Reading a minibinder interface on a DUF4258 protein

A proline flanked by two phenylalanines marks a loop in the binding site of our target, a DUF4258 domain-containing protein from Eubacteriales. Facing it is a minibinder of 67 residues.

The target sequence is MNELTLEQIISLATNTANIVMSAHANKQCLKREINAEDILETLLKGSIIEQYPTDFPFPSCLMLGFTSKHKPMHVCCAIGDNKLWIITAYYPTEEKWESDYKTRKAVKNNDLFIL

The starting binder sequence is QRIEDGNMTPRQRELAEAVVAALPDAIVRPGERKSPDADDNEEDIARYLFVEYREDGEPRSFIVDAN

This is the structural model for those sequences.
Amino acid sequence: MNELTLEQIISLATNTANIVMSAHANKQCLKREINAEDILETLLKGSIIEQYPTDFPFPSCLMLGFTSKHKPMHVCCAIGDNKLWIITAYYPTEEKWESDYKTRKAVKNNDLFIL
Amino acid sequence: QRIEDGNMTPRQRELAEAVVAALPDAIVRPGERKSPDADDNEEDIARYLFVEYREDGEPRSFIVDAN
């Protein structure tokens, strides 16, 4: 099983001792003004929008959730060694995501724009 | 004991050598992860080591931040 499920994520996130933030993830969250409570809410009540089953060393996924002020946020997490690893978190923009914040915008085809 | 040599940054190698010194029978593999929304031209890359070893015959592992 290389895909994560909401059941797995919720089961681990119910006990915050199971949640691991790397120094990199902590630094990114501080820079982006993302607080731990909004991450936890996303893990517990969010939805999985992408799966990364070949990620090393553990399979990971991208979750969509919303802050207490209703701002969309993404959390990338992995499950391994009986822990829920927070890889990164960020506020998605409409530059790269459709307005539902779960569908990637198509990459521009330069052949169509080259005259 | 075993460090996989390809594609390690100097920081990853420094930490891998420290891990092997502390855990001589460990196997250390480098890893990296871009943010899911990162552009090709941006460097927001998490770099780490995945360490595998045995403790009393039991397989164990952990991740070391290598940024």

Every structure and outcome here comes from computer prediction, with no laboratory measurement behind it. Each variant makes its changes on the baseline, the best binder so far, which at first is the starting sequence.

The binder's P36 sits in a loop, nestles against target Y52, L62 and C76, and hydrogen bonds through its backbone to target R104. Does P36→V weaken or strengthen the predicted association? It weakens it greatly, and the binder can no longer be placed reliably. Valine is also small and nonpolar, so the loss may lie in the shape of proline's ring or its restraint on the backbone.

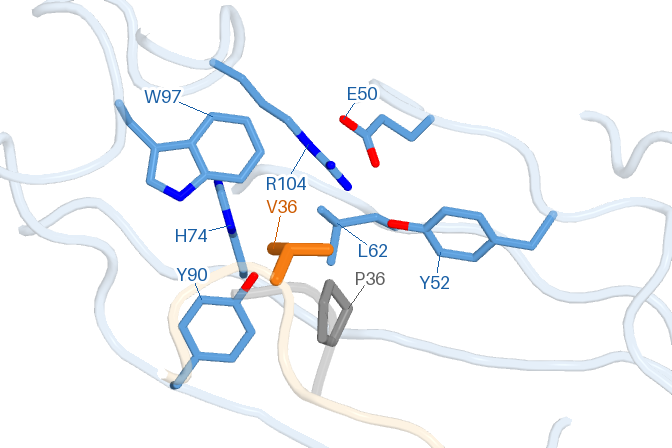
P36→V near target Y52, L62 and R104, with the old side chain gray, the new one orange and target residues blue. Throughout, dashed lines are the polar contacts of just the one model drawn; a bond that most other predictions lack is treated as absent in the text.

On the binder's second strand, F50 lies against the target loop of F56, P57 and F58. What consequence does F50→M have for binding? Predicted binding becomes much weaker, with no dependable arrangement of the complex. A flexible methionine may fit this loop less well than the flat ring does.

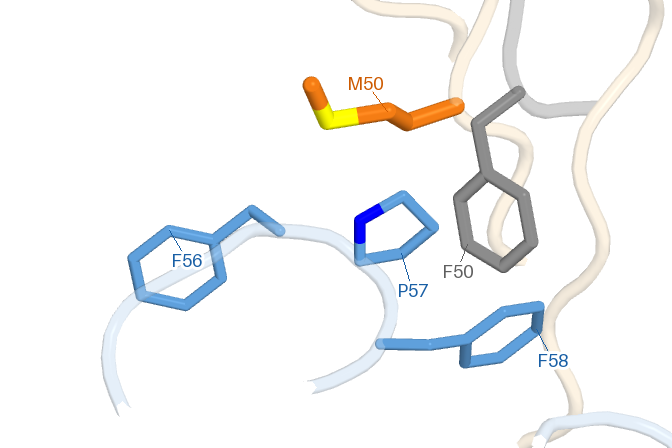
F50→M beside target F56, P57 and F58.

Assume A46→D is introduced on the same strand, where alanine touches H24 in a target helix. Is binding predicted to drop? No, it is predicted to rise, and this variant becomes the baseline. The aspartate still touches H24. Elsewhere, binder S61 gains a hydrogen bond to target D81, binder I63 leaves target F58, and binder D65 loses its hydrogen bond to the backbone of target A23. An acid may suit the neighboring histidine, but these mixed shifts do not clearly explain the gain.

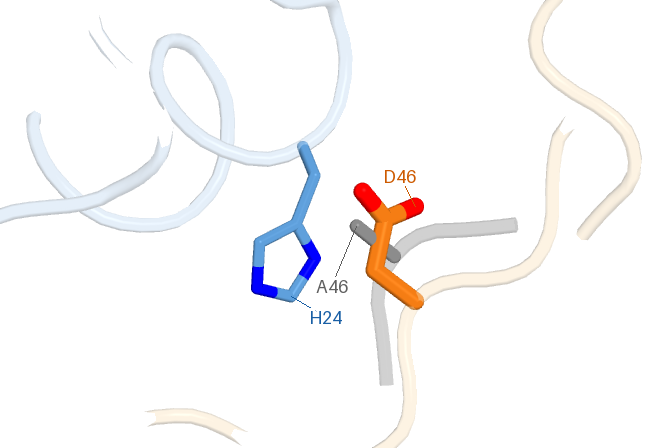
A46→D beside target H24.

Also on the second strand, binder Y48 hydrogen bonds to the backbone of target F56. Does Y48→W weaken or strengthen the modelled association? It weakens it sharply. Tryptophan rests on target P57 without that bond, while binder R33 trades its own bond to the F56 backbone for one to target S60. The larger ring probably sits awkwardly here.

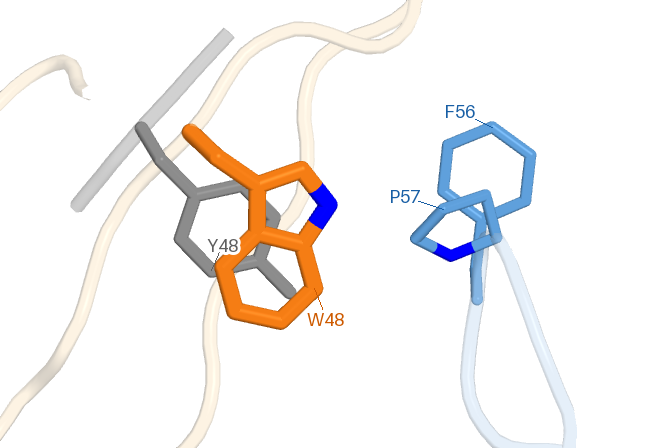
Y48→W beside target F56 and P57.

On the first strand, binder R33 touches target I87, forms a salt bridge with target D55 and bonds to the F56 backbone. What happens when R33→H is paired with P36→I, at the proline that now also touches target Y90? Computed binding becomes far weaker, and no trustworthy complex emerges. Histidine's shorter reach and usually neutral charge could be responsible, as could the loss of proline.

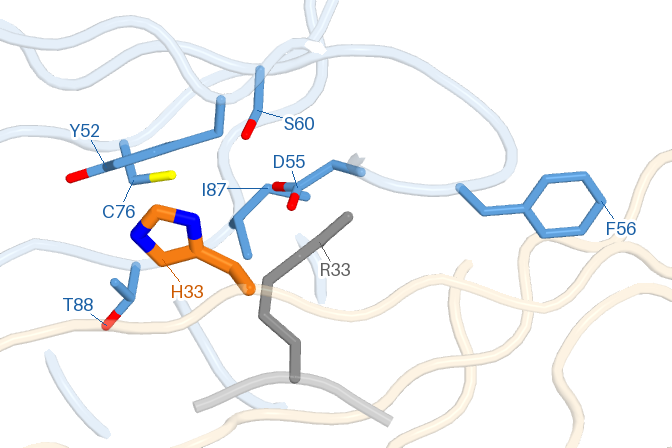
R33→H among target Y52, D55, F56 and I87.

Suppose D46→T and D65→V are made together. The first aspartate touches target H24, while the second, on the third strand, touches target A23 and forms a salt bridge with target K27. Is binding predicted to drop? Yes, steeply, and the binder's position becomes uncertain. Removing both acids may cost attraction to this target helix, though their effects cannot be separated.

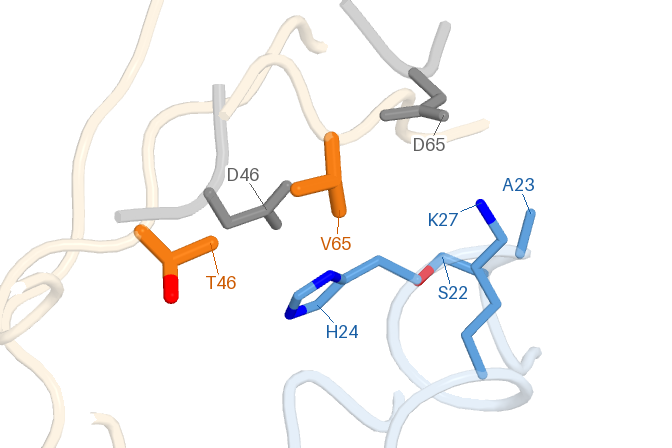
D46→T and D65→V near target S22, A23, H24 and K27.

The binder's loop residue S35 only grazes target T88 and Y90. Does S35→L weaken or strengthen the predicted association? It weakens it. Leucine does reach target H24, but its bulk may unsettle the binder loop by more than that contact repays.

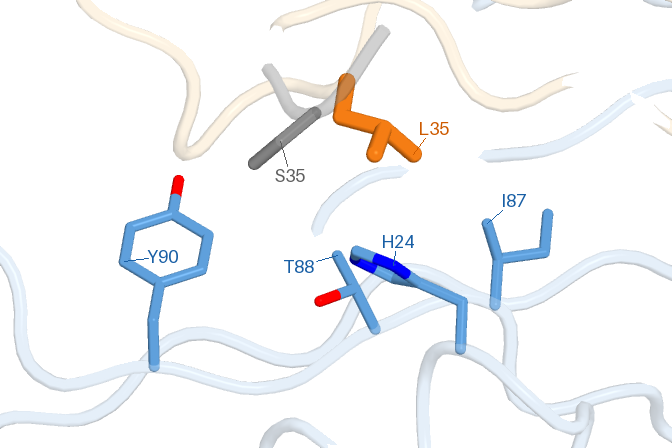
S35→L near target H24, T88 and Y90.

Binder V19, in the first helix, has no lasting contact with the target, whereas D46 meets target H24. What consequence do V19→I and D46→P have together? Predicted binding becomes much weaker, with no reliable placement. Proline lacks the backbone hydrogen used in strand pairing, which makes it the likelier cause, although the helix change may contribute.

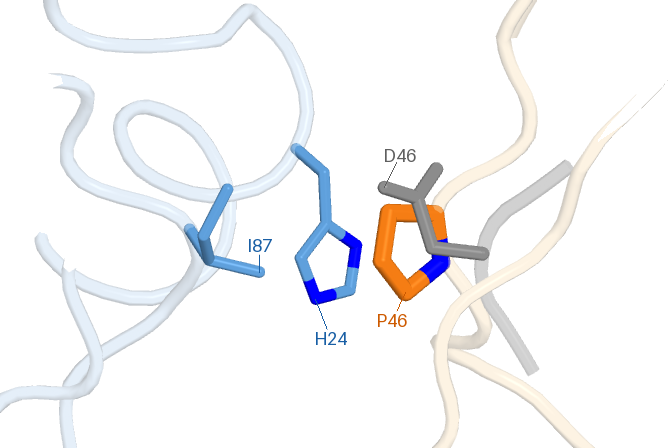
D46→P near target H24 and I87.

Assume P36→W replaces the proline lying among target Y52, L62, C76 and Y90. Is binding expected to drop? Yes, by a wide margin, and the complex is left ill defined. Tryptophan may be too large for the space, and it also releases proline's hold on the backbone.

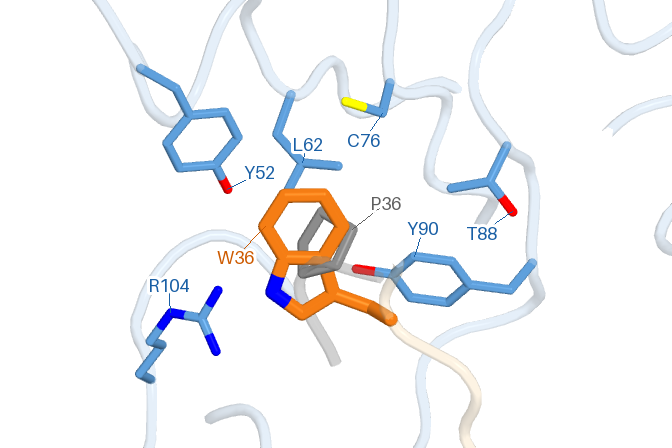
P36→W among target Y52, L62, C76 and Y90.

Binder F50 covers target F56, P57 and F58, and binder S61, on the third strand, hydrogen bonds to target D81. Do F50→D and S61→R weaken or strengthen the computed association? They weaken it severely, leaving no credible bound arrangement. Arginine might seem a good partner for D81, but it may not fit, or a charge against the nonpolar loop may cost too much.

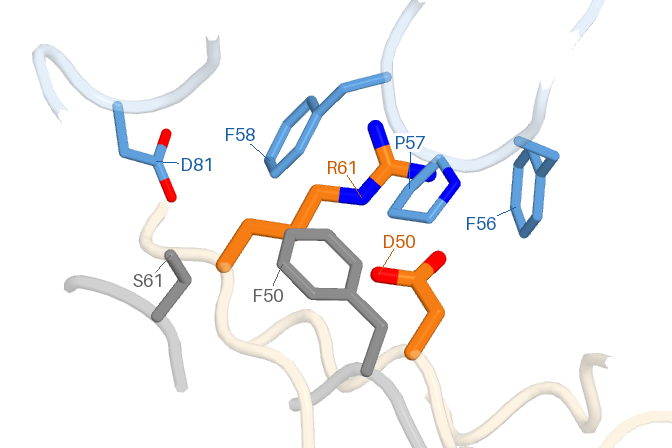
F50→D and S61→R near target F56, P57, F58 and D81.

What does P36→K do, at the proline surrounded by target Y52, L62, C76 and Y90? Predicted binding becomes far weaker, and the binder finds no convincing position. Burying a charge is costly, but nonpolar replacements fare badly too, so the common cause is probably the loss of proline itself.

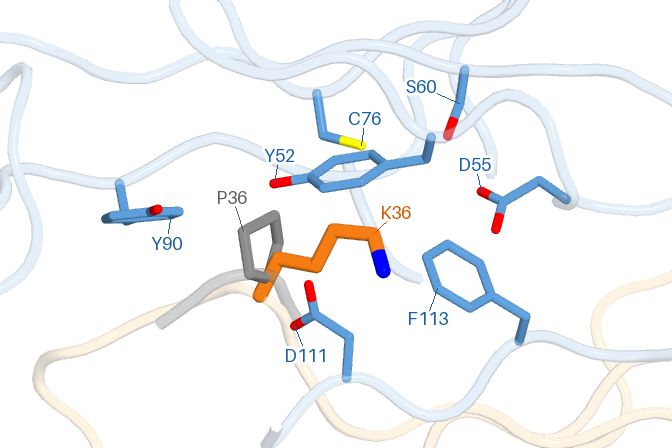
P36→K near target Y52, D55, C76 and Y90.

Suppose R29→V and D39→E are introduced. Binder R29, on the first strand, leans on target F56, and binder D39, in a loop, just brushes target K96. Is binding predicted to drop? Yes, heavily, with no dependable complex to inspect. Valine may be too short to reach F56, or the longer acid may disturb its loop.

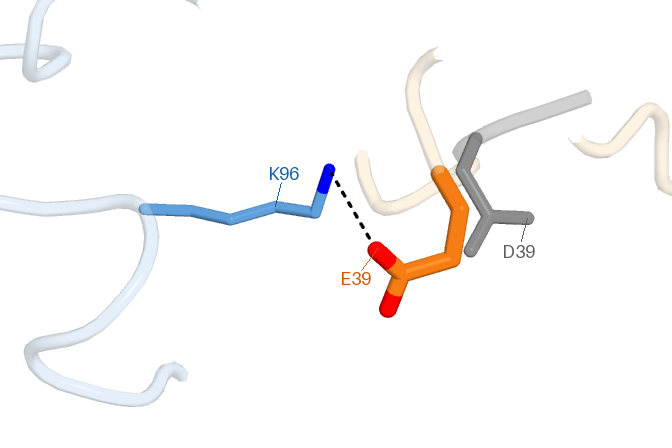
D39→E beside target K96.

The baseline still has D46 against target H24 and Y48 bonded to the backbone of target F56. Do D46→A and Y48→F weaken or strengthen the predicted association? They strengthen it, and both enter the baseline. The restored alanine keeps touching H24, while F48 meets target S22, P57, F58, W85 and I87. Binder R33 moves its hydrogen bonding from target F56 to S60 and the F58 backbone, and the backbone of binder I45 bonds to target H24. Binder P36 and F50 lose touch with target Y90 and F58, respectively. Since alanine ranks below aspartate when Y48 is present, the gain probably comes from the ring settling into a mostly nonpolar patch once its hydroxyl is gone.

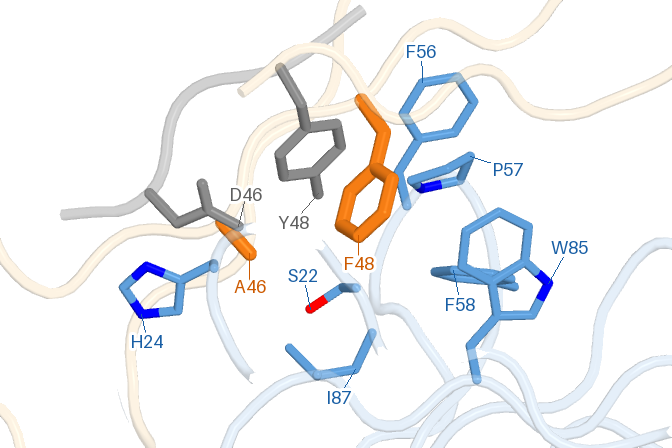
D46→A and Y48→F near target H24, P57, F58, W85 and I87.

Binder S35 lightly touches target T88 and Y90, and binder F50 now rests on target F56 and P57. What consequence do S35→A and F50→Y have? Modelled binding becomes much weaker. A35 meets target Y90, Y50 adds target F58, and other contacts appear nearby. However, binder D44 and I45 lose their hydrogen bonds to target H24, and binder F48 leaves target S22. The added packing may come at the expense of the hold around H24, though neither change can be blamed alone.

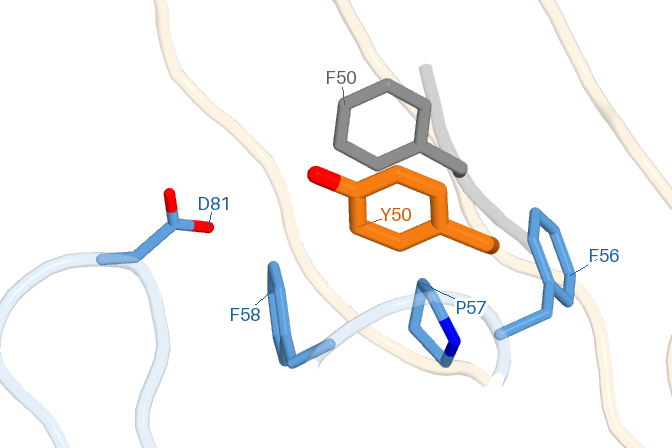
F50→Y near target F56, P57, F58 and D81.

Assume A46→S adds a hydroxyl to the alanine touching target H24. Is binding predicted to drop? Yes, sharply. Serine keeps that contact, but hydrogen bonds vanish between binder I45 and target H24 and between binder R33 and the target F58 backbone. Binder F48 trades target S22 for F56, while binder P36 and F50 regain target Y90 and F58. Polarity alone is an unlikely cause, given the result with aspartate, so a shift in how the strand sits seems more plausible.

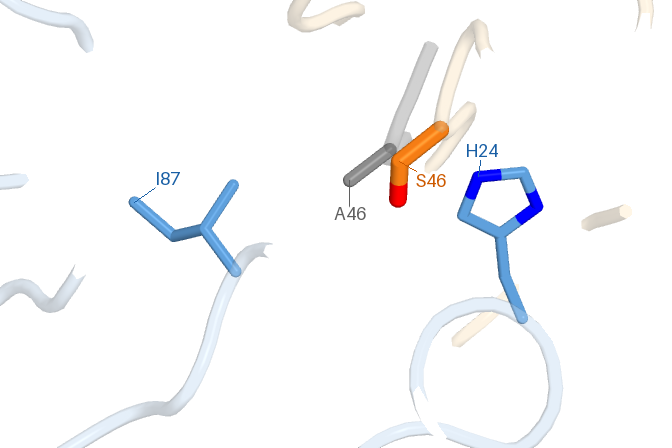
A46→S near target H24 and I87.

Binder R33 now forms a salt bridge with target D55, touches target F58 and I87, and hydrogen bonds to target S60 and the F58 backbone. Binder F50 remains against target F56 and P57. Do R33→K and F50→N weaken or strengthen the computed association? They strengthen it, and both are carried forward. Lysine keeps the salt bridge and I87 and adds target Y52, though it gives up S60 and F58. Asparagine still touches F56 and P57. Binder F48 loses target S22 and I87, and binder I63 loses target G80. The contacts do not readily explain the gain, and neither change earns separate credit.

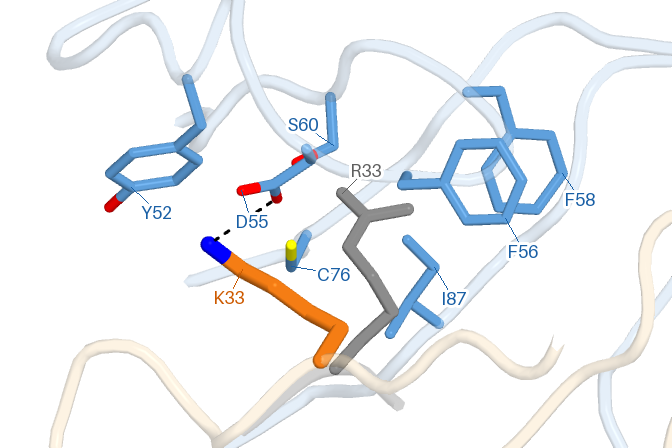
R33→K among target Y52, D55, F58, S60 and I87.

The binder's E43 lies in a loop and makes no persistent contact with the target. What consequence does E43→D have? Essentially none: predicted binding is about level, and the baseline stays. Aspartate also stays clear of the target, which probably explains why shortening the side chain matters so little.

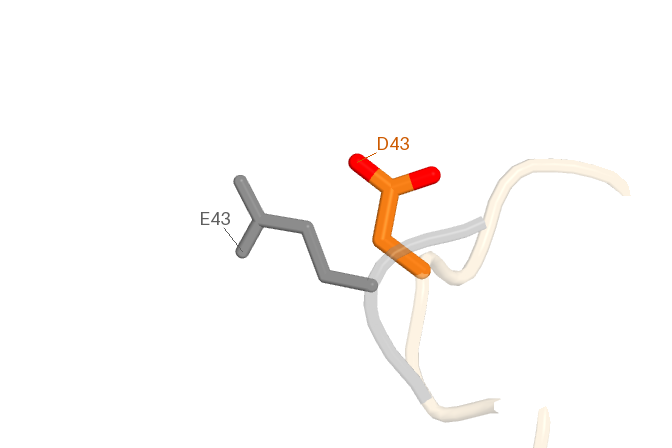
E43→D, with no target residue close enough to be drawn.

The best design overall carries R33→K, Y48→F and F50→N, with alanine at position 46 as in the start. It ranks far above the starting binder, and its interface is predicted with confidence.

Its sequence is QRIEDGNMTPRQRELAEAVVAALPDAIVRPGEKKSPDADDNEEDIARFLNVEYREDGEPRSFIVDAN

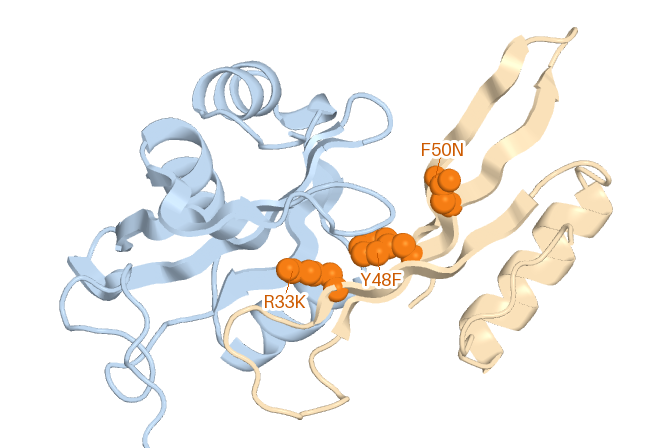
The whole final complex, with the target pale blue, the binder pale orange and the side chains that differ from the start as orange spheres.

What, then, does this target want from a binder? The predictions favor proline at binder position 36, set against target Y52, L62 and C76 with its backbone bonded to target R104. They favor phenylalanine at 48, over tyrosine or tryptophan, against target P57, F58 and W85. At 33 they favor a long, positive side chain paired with target D55. Lysine there does best in company with asparagine at 50, so position 50 need not be aromatic to lie against target F56 and P57. At 46, beside target H24, aspartate beats alanine alongside Y48, while alanine serves well alongside F48.

Around these positions, the favored design keeps acidic residues, with binder D37 at target Y90, K96 and W97, binder D39 at target K96, binder D44 at target H24 and R32, and binder D65 at target S22 and A23. Binder R29 rests on target F56, and binder I63 on target P57, F58, D81 and W85. None of these is changed alone, so their individual worth is uncertain.

The predictions argue against replacing P36, and against leucine at 35, serine at 46, tryptophan at 48 and methionine at 50. Threonine or proline at 46 and aspartate or tyrosine at 50 are suspect too, though each appears only with another change. They also suggest caution about extra packing that comes at the cost of the hydrogen bonds to target H24.